Biochemist: The target is a helix-turn-helix type 11 domain-containing protein from Actinomycetota.

Target sequence: METARRMLTAKEVAARLGVSRTTAYAVIRELNEDMARRGCKVIPGRVSNEYFEIAYFGERSGGGDCEDVR

Starting nanobody, numbered sequentially: QVQLQESGGGTVQPGGSLKLSCSAAPEDFSRLKAVGWFRQAPGQEREFVAGIYFLTGRTYYADSVKGRFTISRDNAMNAVYLQMNSVKAEDTAVYYCAALRYPRNVRRLGEYDYWGQGTQVTVSS

Predicted starting complex, target first:
Amino acid sequence: METARRMLTAKEVAARLGVSRTTAYAVIRELNEDMARRGCKVIPGRVSNEYFEIAYFGERSGGGDCEDVR
Amino acid sequence: QVQLQESGGGTVQPGGSLKLSCSAAPEDFSRLKAVGWFRQAPGQEREFVAGIYFLTGRTYYADSVKGRFTISRDNAMNAVYLQMNSVKAEDTAVYYCAALRYPRNVRRLGEYDYWGQGTQVTVSS
């Protein structure tokens, strides 16, 4: 079985942060702008779970590494 | 370009209160995504105190200051504040505000794009 890399939707971000879907899309856009500036590949409308968790919930390893988009 | 300026530092007795301010110039905070407060005591590394993300309003605090300090933003005043209550001798340090252009982890010192010059807080009897 192939395990897909975890990419969060706006619905999932909204649920995790307790914000509206509109705010969740803005969060995703802001995080992806930073990832893109660092040279990471991004998927519009989605955000890496690892990157999101590091930014908003703290201490996960690998926070400086980019993930390939697949 | 953004220049940050701290104000409100000074001497305060243990158990007292002090309010620090951080302002941005020549532009306001509108292009910034987060502000953090850090502090450095003599002979110690600069450490995270508190941070706020502007988009979500979420706040984060170092364990050593939880329940005593409050970070807040006032869009009308173009300022971010650090309210310091129940201060202790261990809170004596130079306090720096710092800002992020992108919403990175507010607790990570090395992620910040802009830094203020610092303001001294001294807790003494």
């Amino acid at each position: 079985m192939e395990t897909a890399r975890r990419m969060l939707t706006a619905k999932e971000v909204a649920a995790r942060l307790g914000v509206s879907r509109t705010t969740a899309y803005a969060v995703i856009r802001e995080l992806n702008e930073d990832m893109a500036r660092r040279g990471c590949k991004v998927i519009p409308g989605r955000v890496s779970n690892e990157y999101f968790e590091i930014a908003y919930f703290g201490e996960r390893s690998g926070g400086g590494d980019c993930e390939d988009v697949r | 370009q953004v220049q940050l300026q701290e104000s409100g530092g000074g001497t305060v007795q243990p158990g007292g209160s002090l309010k620090l301010s951080c302002s941005a110039a020549p532009e306001d905070f509108s292009r910034l995504k987060a502000v953090g407060w850090f502090r450095q005591a003599p002979g110690q590394e600069r450490e995270f105190v508190a941070g706020i993300y502007f988009l979500t309003g979420r706040t984060y605090y170092a364990d050593s200051v939880k329940g005593r300090f409050t970070i807040s933003r006032d869009n009308a005043m173009n300022a971010v504040y650090l309210q310091m209550n129940s201060v202790k001798a261990e809170d004596t340090a130079v306090y720096y505000c710092a800002a992020l252009r992108y919403p990175r982890n507010v607790r990570r010192l090395g992620e910040y794009d802009y830094w203020g010059q610092g303001t001294q807080v001294t807790v003494s009897s």

Structural biologist: Every structure and outcome here is a computed prediction, with no laboratory measurement behind it.

Biochemist: Binder Tyr60, in CDR2, rests against target Tyr56 and hydrogen-bonds to its backbone. True or false: Y60F binds less tightly than the starting design, our incumbent.

Structural biologist: True, as predicted, and the model cannot place the variant reliably. Phenylalanine lacks the hydroxyl, whose hydrogen bond may matter in this sequence.

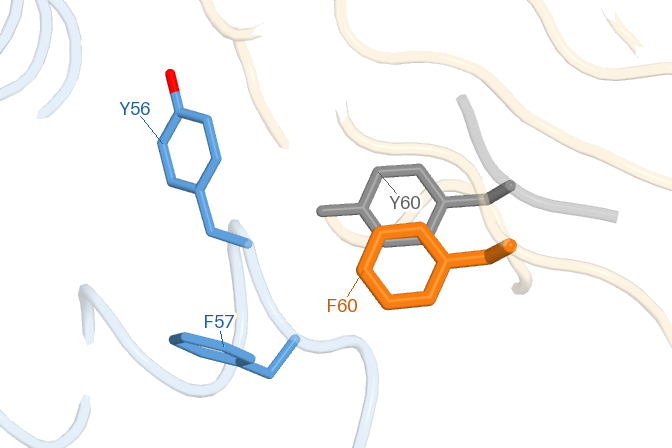
Y60F beside target Tyr56 and Phe57, with the old side chain gray, the new one orange and target residues blue. Dashes in these pictures mark polar contacts in a single prediction; only those that persist from model to model count as bonds in the text.

Biochemist: Binder Tyr53, in CDR2, touches target Tyr56 and hydrogen-bonds to the Ala55 backbone, while CDR3's Pro103 contacts target Glu30 and Leu31. How would Y53I/P103H shift binding?

Structural biologist: It is predicted to weaken greatly, with no dependable arrangement. Isoleucine cannot make tyrosine's hydrogen bond and histidine frees a constrained backbone, but neither can be blamed individually.

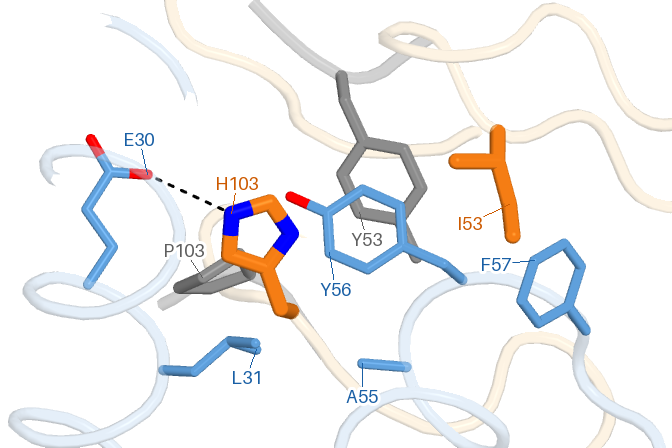
Y53I/P103H with target Glu30, Leu31, Ala55 and Tyr56.

Biochemist: Leu55, in CDR2, lies against Ala26, Val27 and Glu30 of a target helix. Could L55R weaken the interaction?

Structural biologist: Yes, the prediction is weaker, and the docking is uncertain. Despite the nearby glutamate, the alanine and valine probably suit a hydrocarbon better than a long, charged side chain.

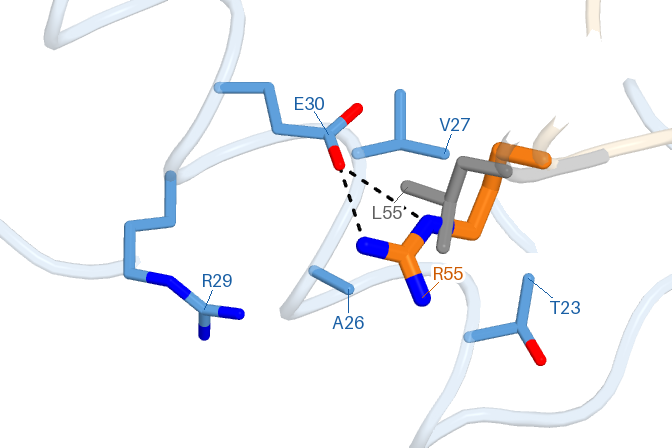
L55R near target Ala26, Val27 and Glu30.

Biochemist: CDR3's Arg108 only grazes target Ile54 and Gly58 through Arg60, and binder Tyr60 still meets target Tyr56. If the incumbent acquires Y60F/R108N, which way does binding move?

Structural biologist: Downward, the model suggests, without a trustworthy complex. Y60F already loses alone, so shortening and neutralizing Arg108 offers no evident rescue.

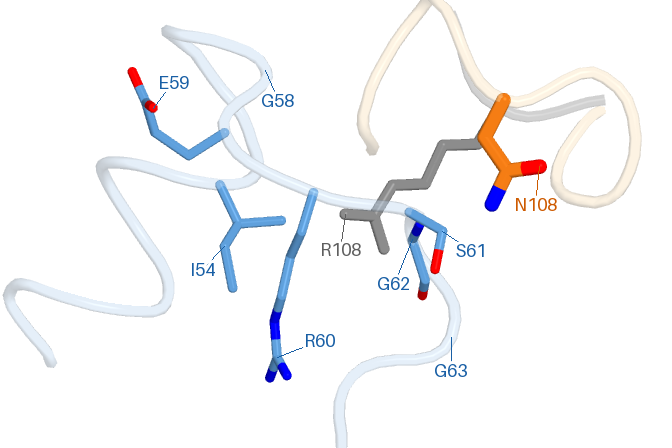
R108N beside target Ile54 and the loop from Gly58 to Gly63.

Biochemist: In CDR3, Tyr102 leans on target Asp34 and Arg37. Its neighbor Arg104 forms a salt bridge with Asp34, close to the like charges of target Arg37 and Arg38. True or false: Y102M/R104G binds less tightly.

Structural biologist: True, far less tightly by prediction, and its placement is unresolved. Losing the ring, losing the charge or loosening the loop with glycine could each contribute.

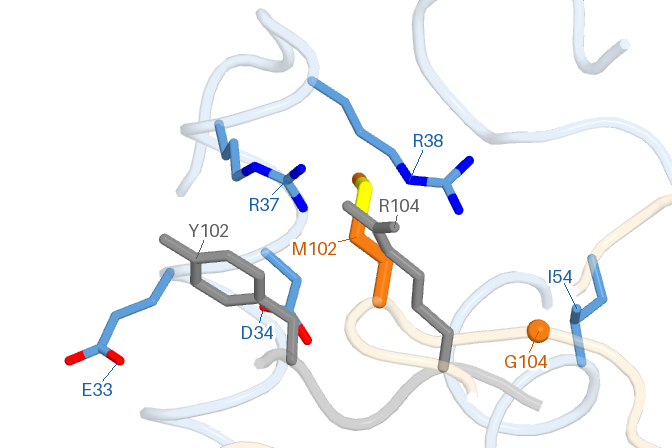
Y102M/R104G with target Asp34, Arg37 and Arg38.

Biochemist: Binder Leu55 covers target Ala26, Val27 and Glu30, and binder Thr56 touches target Tyr56. What would L55N/T56S do to binding?

Structural biologist: The model expects a steep drop and settles on no clear geometry. Both changes remove nonpolar surface, which may starve a largely hydrophobic patch, though their shares are unknown.

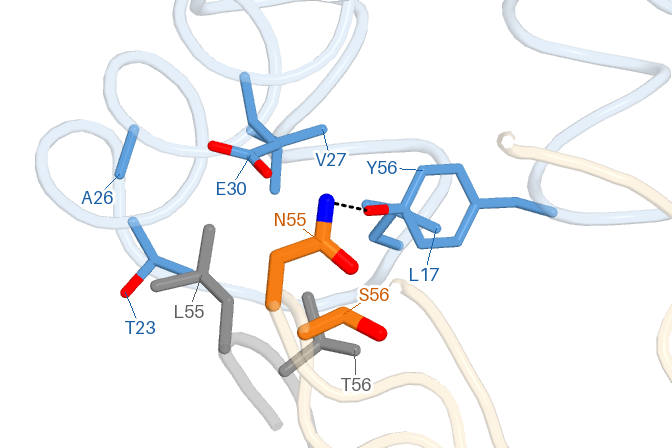
L55N/T56S near target Ala26, Val27, Glu30 and Tyr56.

Biochemist: Binder Arg104 pairs with target Asp34, whereas Asp113 in CDR3 has no lasting target contact. Might R104L/D113I weaken the interaction?

Structural biologist: Yes, severely in the prediction, which yields no credible docking. Leucine cannot form the salt bridge, but replacing Asp113 might also disturb the loop's own shape.

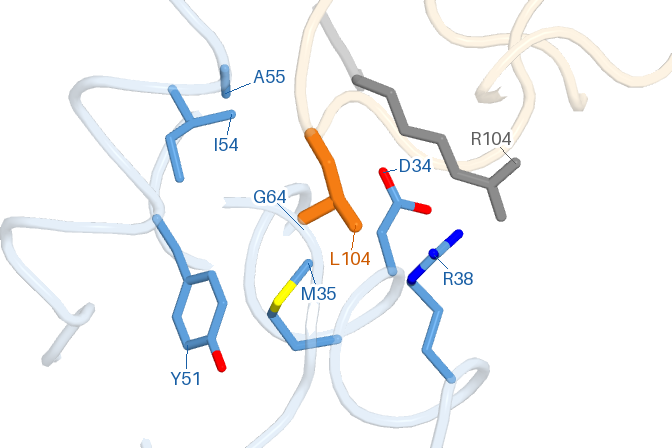
R104L with target Asp34, Arg38 and Tyr51.

Biochemist: Suppose binder Thr56, which sits against target Tyr56, takes the change T56F. Where does binding go?

Structural biologist: Down, most likely, and the modelled orientation is unreliable. A phenyl ring may be too large for the space threonine occupies.

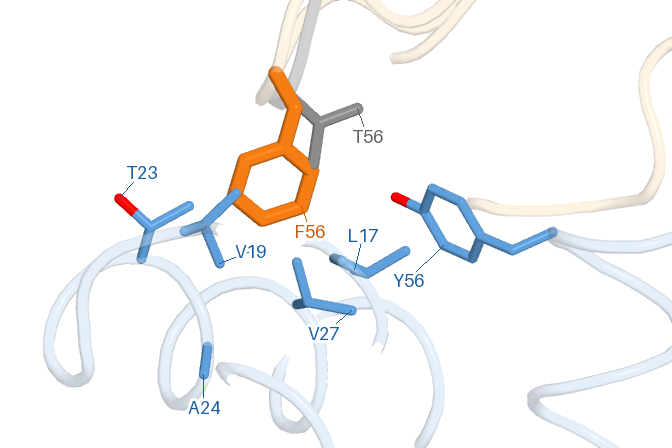
T56F laid onto the earlier design's pose, near target Leu17, Val27 and Tyr56.

Biochemist: Binder Tyr102 contacts target Asp34 and Arg37, and Pro103 contacts Glu30 and Leu31. True or false: Y102R/P103V binds less tightly.

Structural biologist: True, according to the model, which is unsure where it sits. Arginine brings positive charge toward target Arg37 and valine relaxes proline's constraint; either might be responsible.

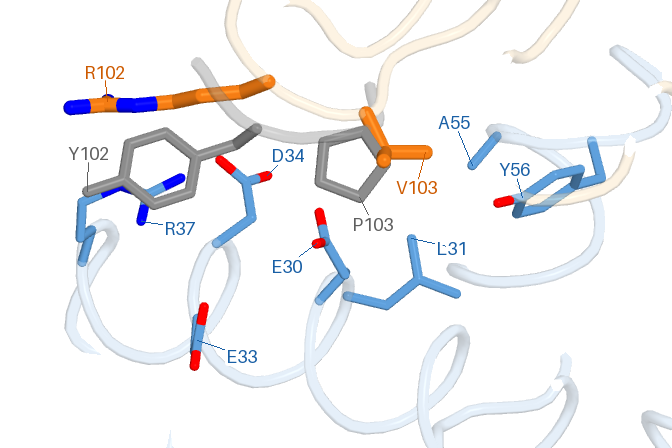
Y102R/P103V with target Glu30, Leu31, Asp34 and Arg37.

Biochemist: Binder Tyr53 and Tyr60 both touch target Tyr56, hydrogen-bonding to the backbone at Ala55 and Tyr56 respectively. How would binding respond to Y53I/Y60F?

Structural biologist: It is predicted to strengthen, so this becomes the incumbent. Ile53 meets target Tyr56, and Phe60 contacts both Tyr56 and Phe57. Binder Arg58 switches its hydrogen bond from the target's Leu17 backbone to that of Tyr56. Binder Arg107 gains contact with target Glu59, while binder Asn105 loses its bond to the Ile54 backbone.

Nonpolar side chains plausibly suit this aromatic patch, with Arg58 replacing Tyr60's bond. Since Y60F loses alone, its effect appears to depend on the residue at 53.

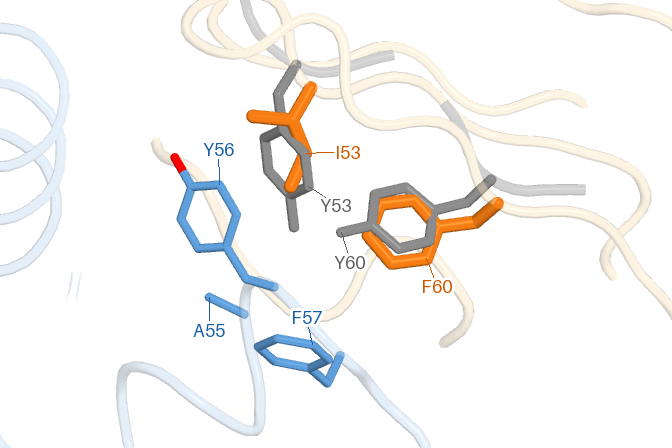
Y53I/Y60F beside target Ala55, Tyr56 and Phe57.

Biochemist: In this incumbent, binder Thr56 still touches target Tyr56. Could T56Y weaken the interaction?

Structural biologist: Yes, the predicted loss is large, with no convincing complex. As with phenylalanine, crowding by the ring is a reasonable guess.

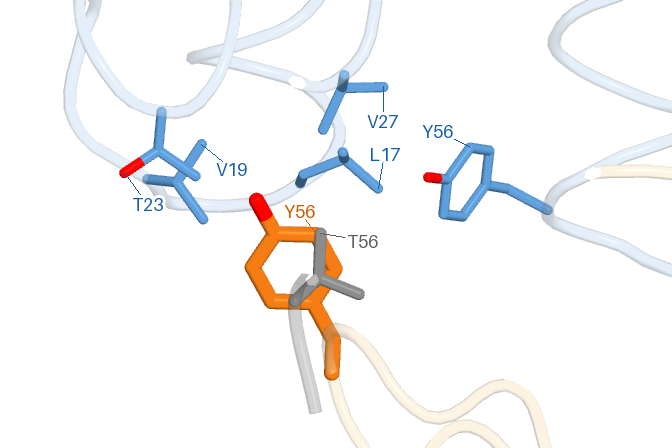
T56Y near target Leu17, Val27 and Tyr56.

Biochemist: Arg58, in CDR2, lies along target Leu17, Tyr56 and Phe57 and bonds to the Tyr56 backbone. Binder Tyr102 touches target Glu33, Asp34 and Arg37. With R58K/Y102K, which way does binding move?

Structural biologist: Sharply downward, the model indicates, leaving the orientation in doubt. Lysine keeps arginine's charge but lacks its flat, hydrogen-bonding guanidinium group. Tyr102's ring disappears too, so the cause is ambiguous.

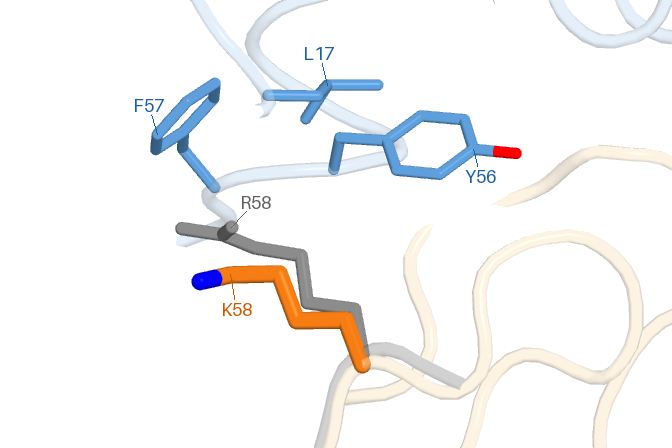
R58K laid onto the earlier design's pose, beside target Leu17, Tyr56 and Phe57.

Biochemist: Glu111, in CDR3, just brushes target Gly63. True or false: E111K binds less tightly.

Structural biologist: False; predicted binding is roughly equal, and the incumbent stays. Lys111 touches target Arg70 and hydrogen-bonds to its backbone. That is the end of the chain, perhaps too mobile to offer much.

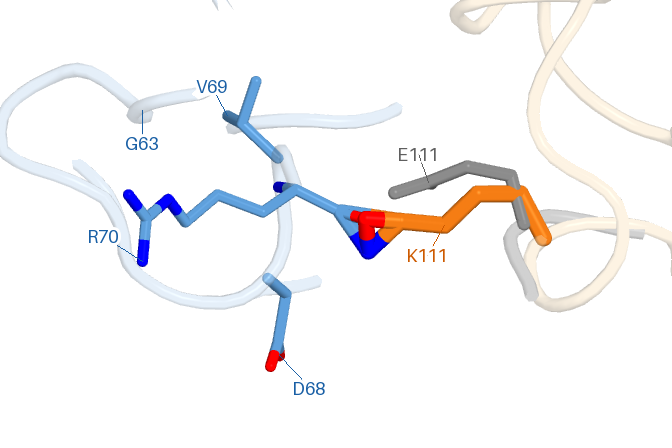
E111K with target Gly63, Asp68, Val69 and Arg70.

Biochemist: Binder Pro103 remains against target Glu30 and Leu31. How would P103S shift binding?

Structural biologist: It would likely weaken in the model. Ser103 touches and hydrogen-bonds to Glu30 but leaves Leu31. Binder Arg104 settles against target Asp34 and Asn105 regains its Ile54 backbone bond, while binder Arg58 loses its bond to Tyr56. Serine may be too small to cover the nonpolar part of this site.

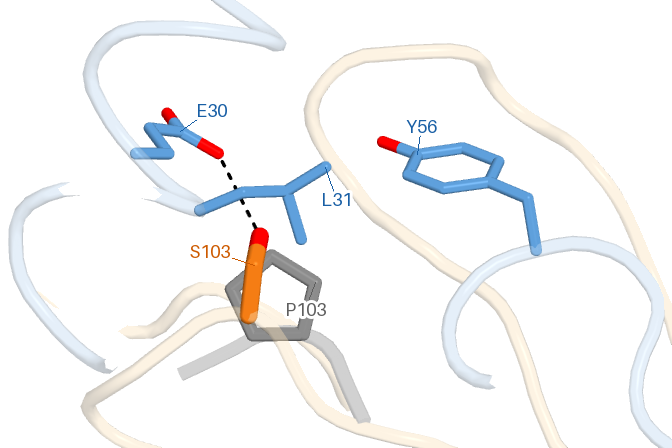
P103S near target Glu30, Leu31 and Tyr56.

Biochemist: Take that same proline, against target Glu30 and Leu31. Could P103H weaken the interaction?

Structural biologist: Unlikely; predicted binding is far stronger, making this the incumbent. His103 hydrogen-bonds to Glu30 and contacts Glu30, Leu31 and Tyr56, while its backbone bonds to target Asp34, Arg38 and Tyr51. Binder Arg104 gives up its Asp34 salt bridge, and Arg107 its Glu59 contact.

Histidine seems to combine serine's polar bond with enough bulk to fill the site. Context matters, though: the unsuccessful Y53I/P103H design differs from this one only in retaining Tyr60.

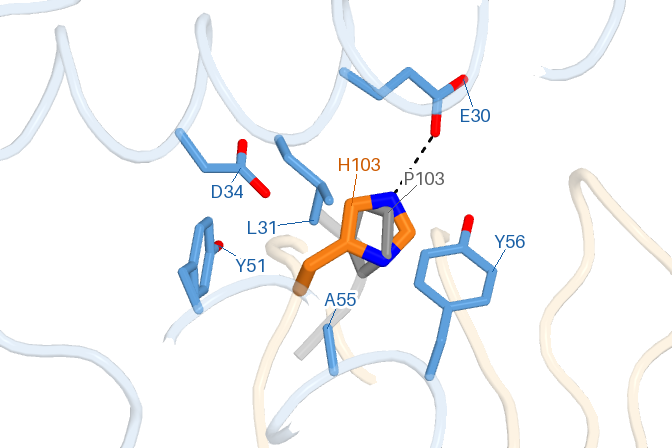
P103H with target Glu30, Leu31, Asp34, Tyr51 and Tyr56.

Biochemist: Binder Ile53 contacts target Tyr56, and binder Arg104 now sits near the like charge of target Arg38. If the incumbent acquires I53P/R104P, where does binding go?

Structural biologist: Far downward, by prediction, and the binder shifts position. Pro53 scarcely reaches Tyr56, while Pro104 lands on target Glu30, Leu31 and Tyr56. Binder Arg58 loses its Tyr56 backbone bond, and both it and Phe60 leave target Phe57.

Binder Asn105 gains target Ala55, and Glu111 forms a salt bridge with target Arg38, which binder Arg108 also approaches. The prolines may distort the loops and loosen the hold on the aromatic patch, but their effects are inseparable.

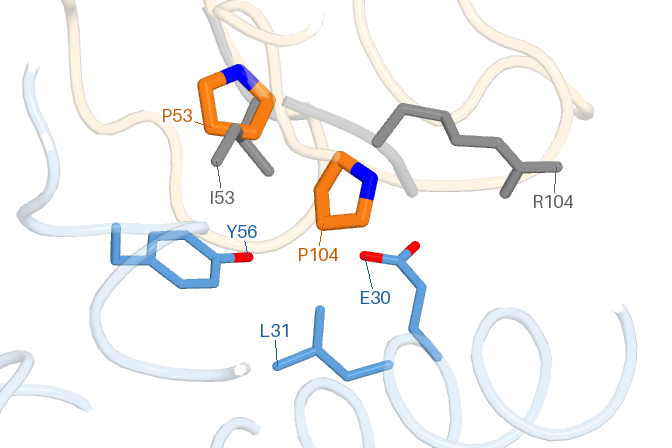
I53P/R104P with the old binder laid onto the new pose, near target Glu30, Leu31 and Tyr56.

Biochemist: Binder Glu111 now makes only glancing contact with target Gly62. True or false: E111L binds less tightly.

Structural biologist: True, and the predicted drop is large, with no well-defined complex. The contacts don't explain it. Since lysine is tolerated in an earlier incumbent, this position may simply prefer a polar residue.

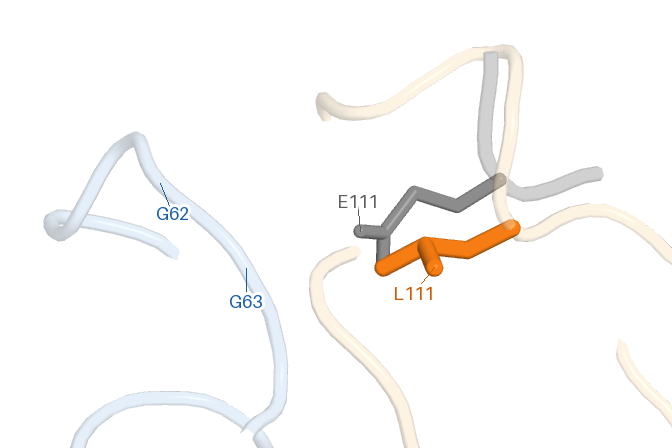
E111L beside target Gly62 and Gly63.

Biochemist: Which design is best overall?

Structural biologist: Y53I/Y60F/P103H, with a confidently modelled interface and predicted binding far stronger than the start's.

Its sequence is: QVQLQESGGGTVQPGGSLKLSCSAAPEDFSRLKAVGWFRQAPGQEREFVAGIIFLTGRTFYADSVKGRFTISRDNAMNAVYLQMNSVKAEDTAVYYCAALRYHRNVRRLGEYDYWGQGTQVTVSS

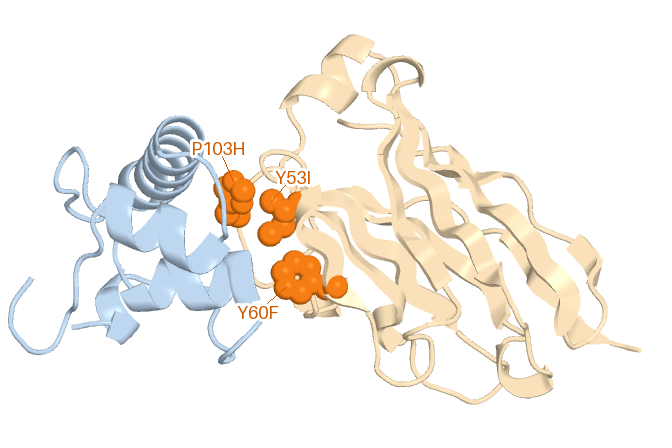
The final complex, with the target pale blue, the binder pale orange and side chains that differ from the start as orange spheres.

Biochemist: What does this target want from a binder?

Structural biologist: The predictions favor nonpolar cover for target Tyr56 and Phe57, supplied by binder Ile53 and Phe60 together, with Arg58 bonding to the target backbone. They favor hydrophobic leucine at binder 55, against target Ala26 and Val27, and compact threonine at 56. With Ile53 and Phe60 present, histidine at 103 offers both a hydrogen bond to target Glu30 and a ring against Leu31 and Tyr56.

Binder Lys33 keeps its salt bridge to Glu30, though it is never varied. Tyr102 stays against target Asp34 and Arg37; designs replacing it or Arg104 all fare worse, but always carry another change.

The predictions disfavor arginine at binder 55, aromatic rings at 56, serine at 103, leucine at 111 and paired prolines at 53 and 104. They also caution against judging a change in just one background, since Y60F and P103H each appear in both losing and winning designs.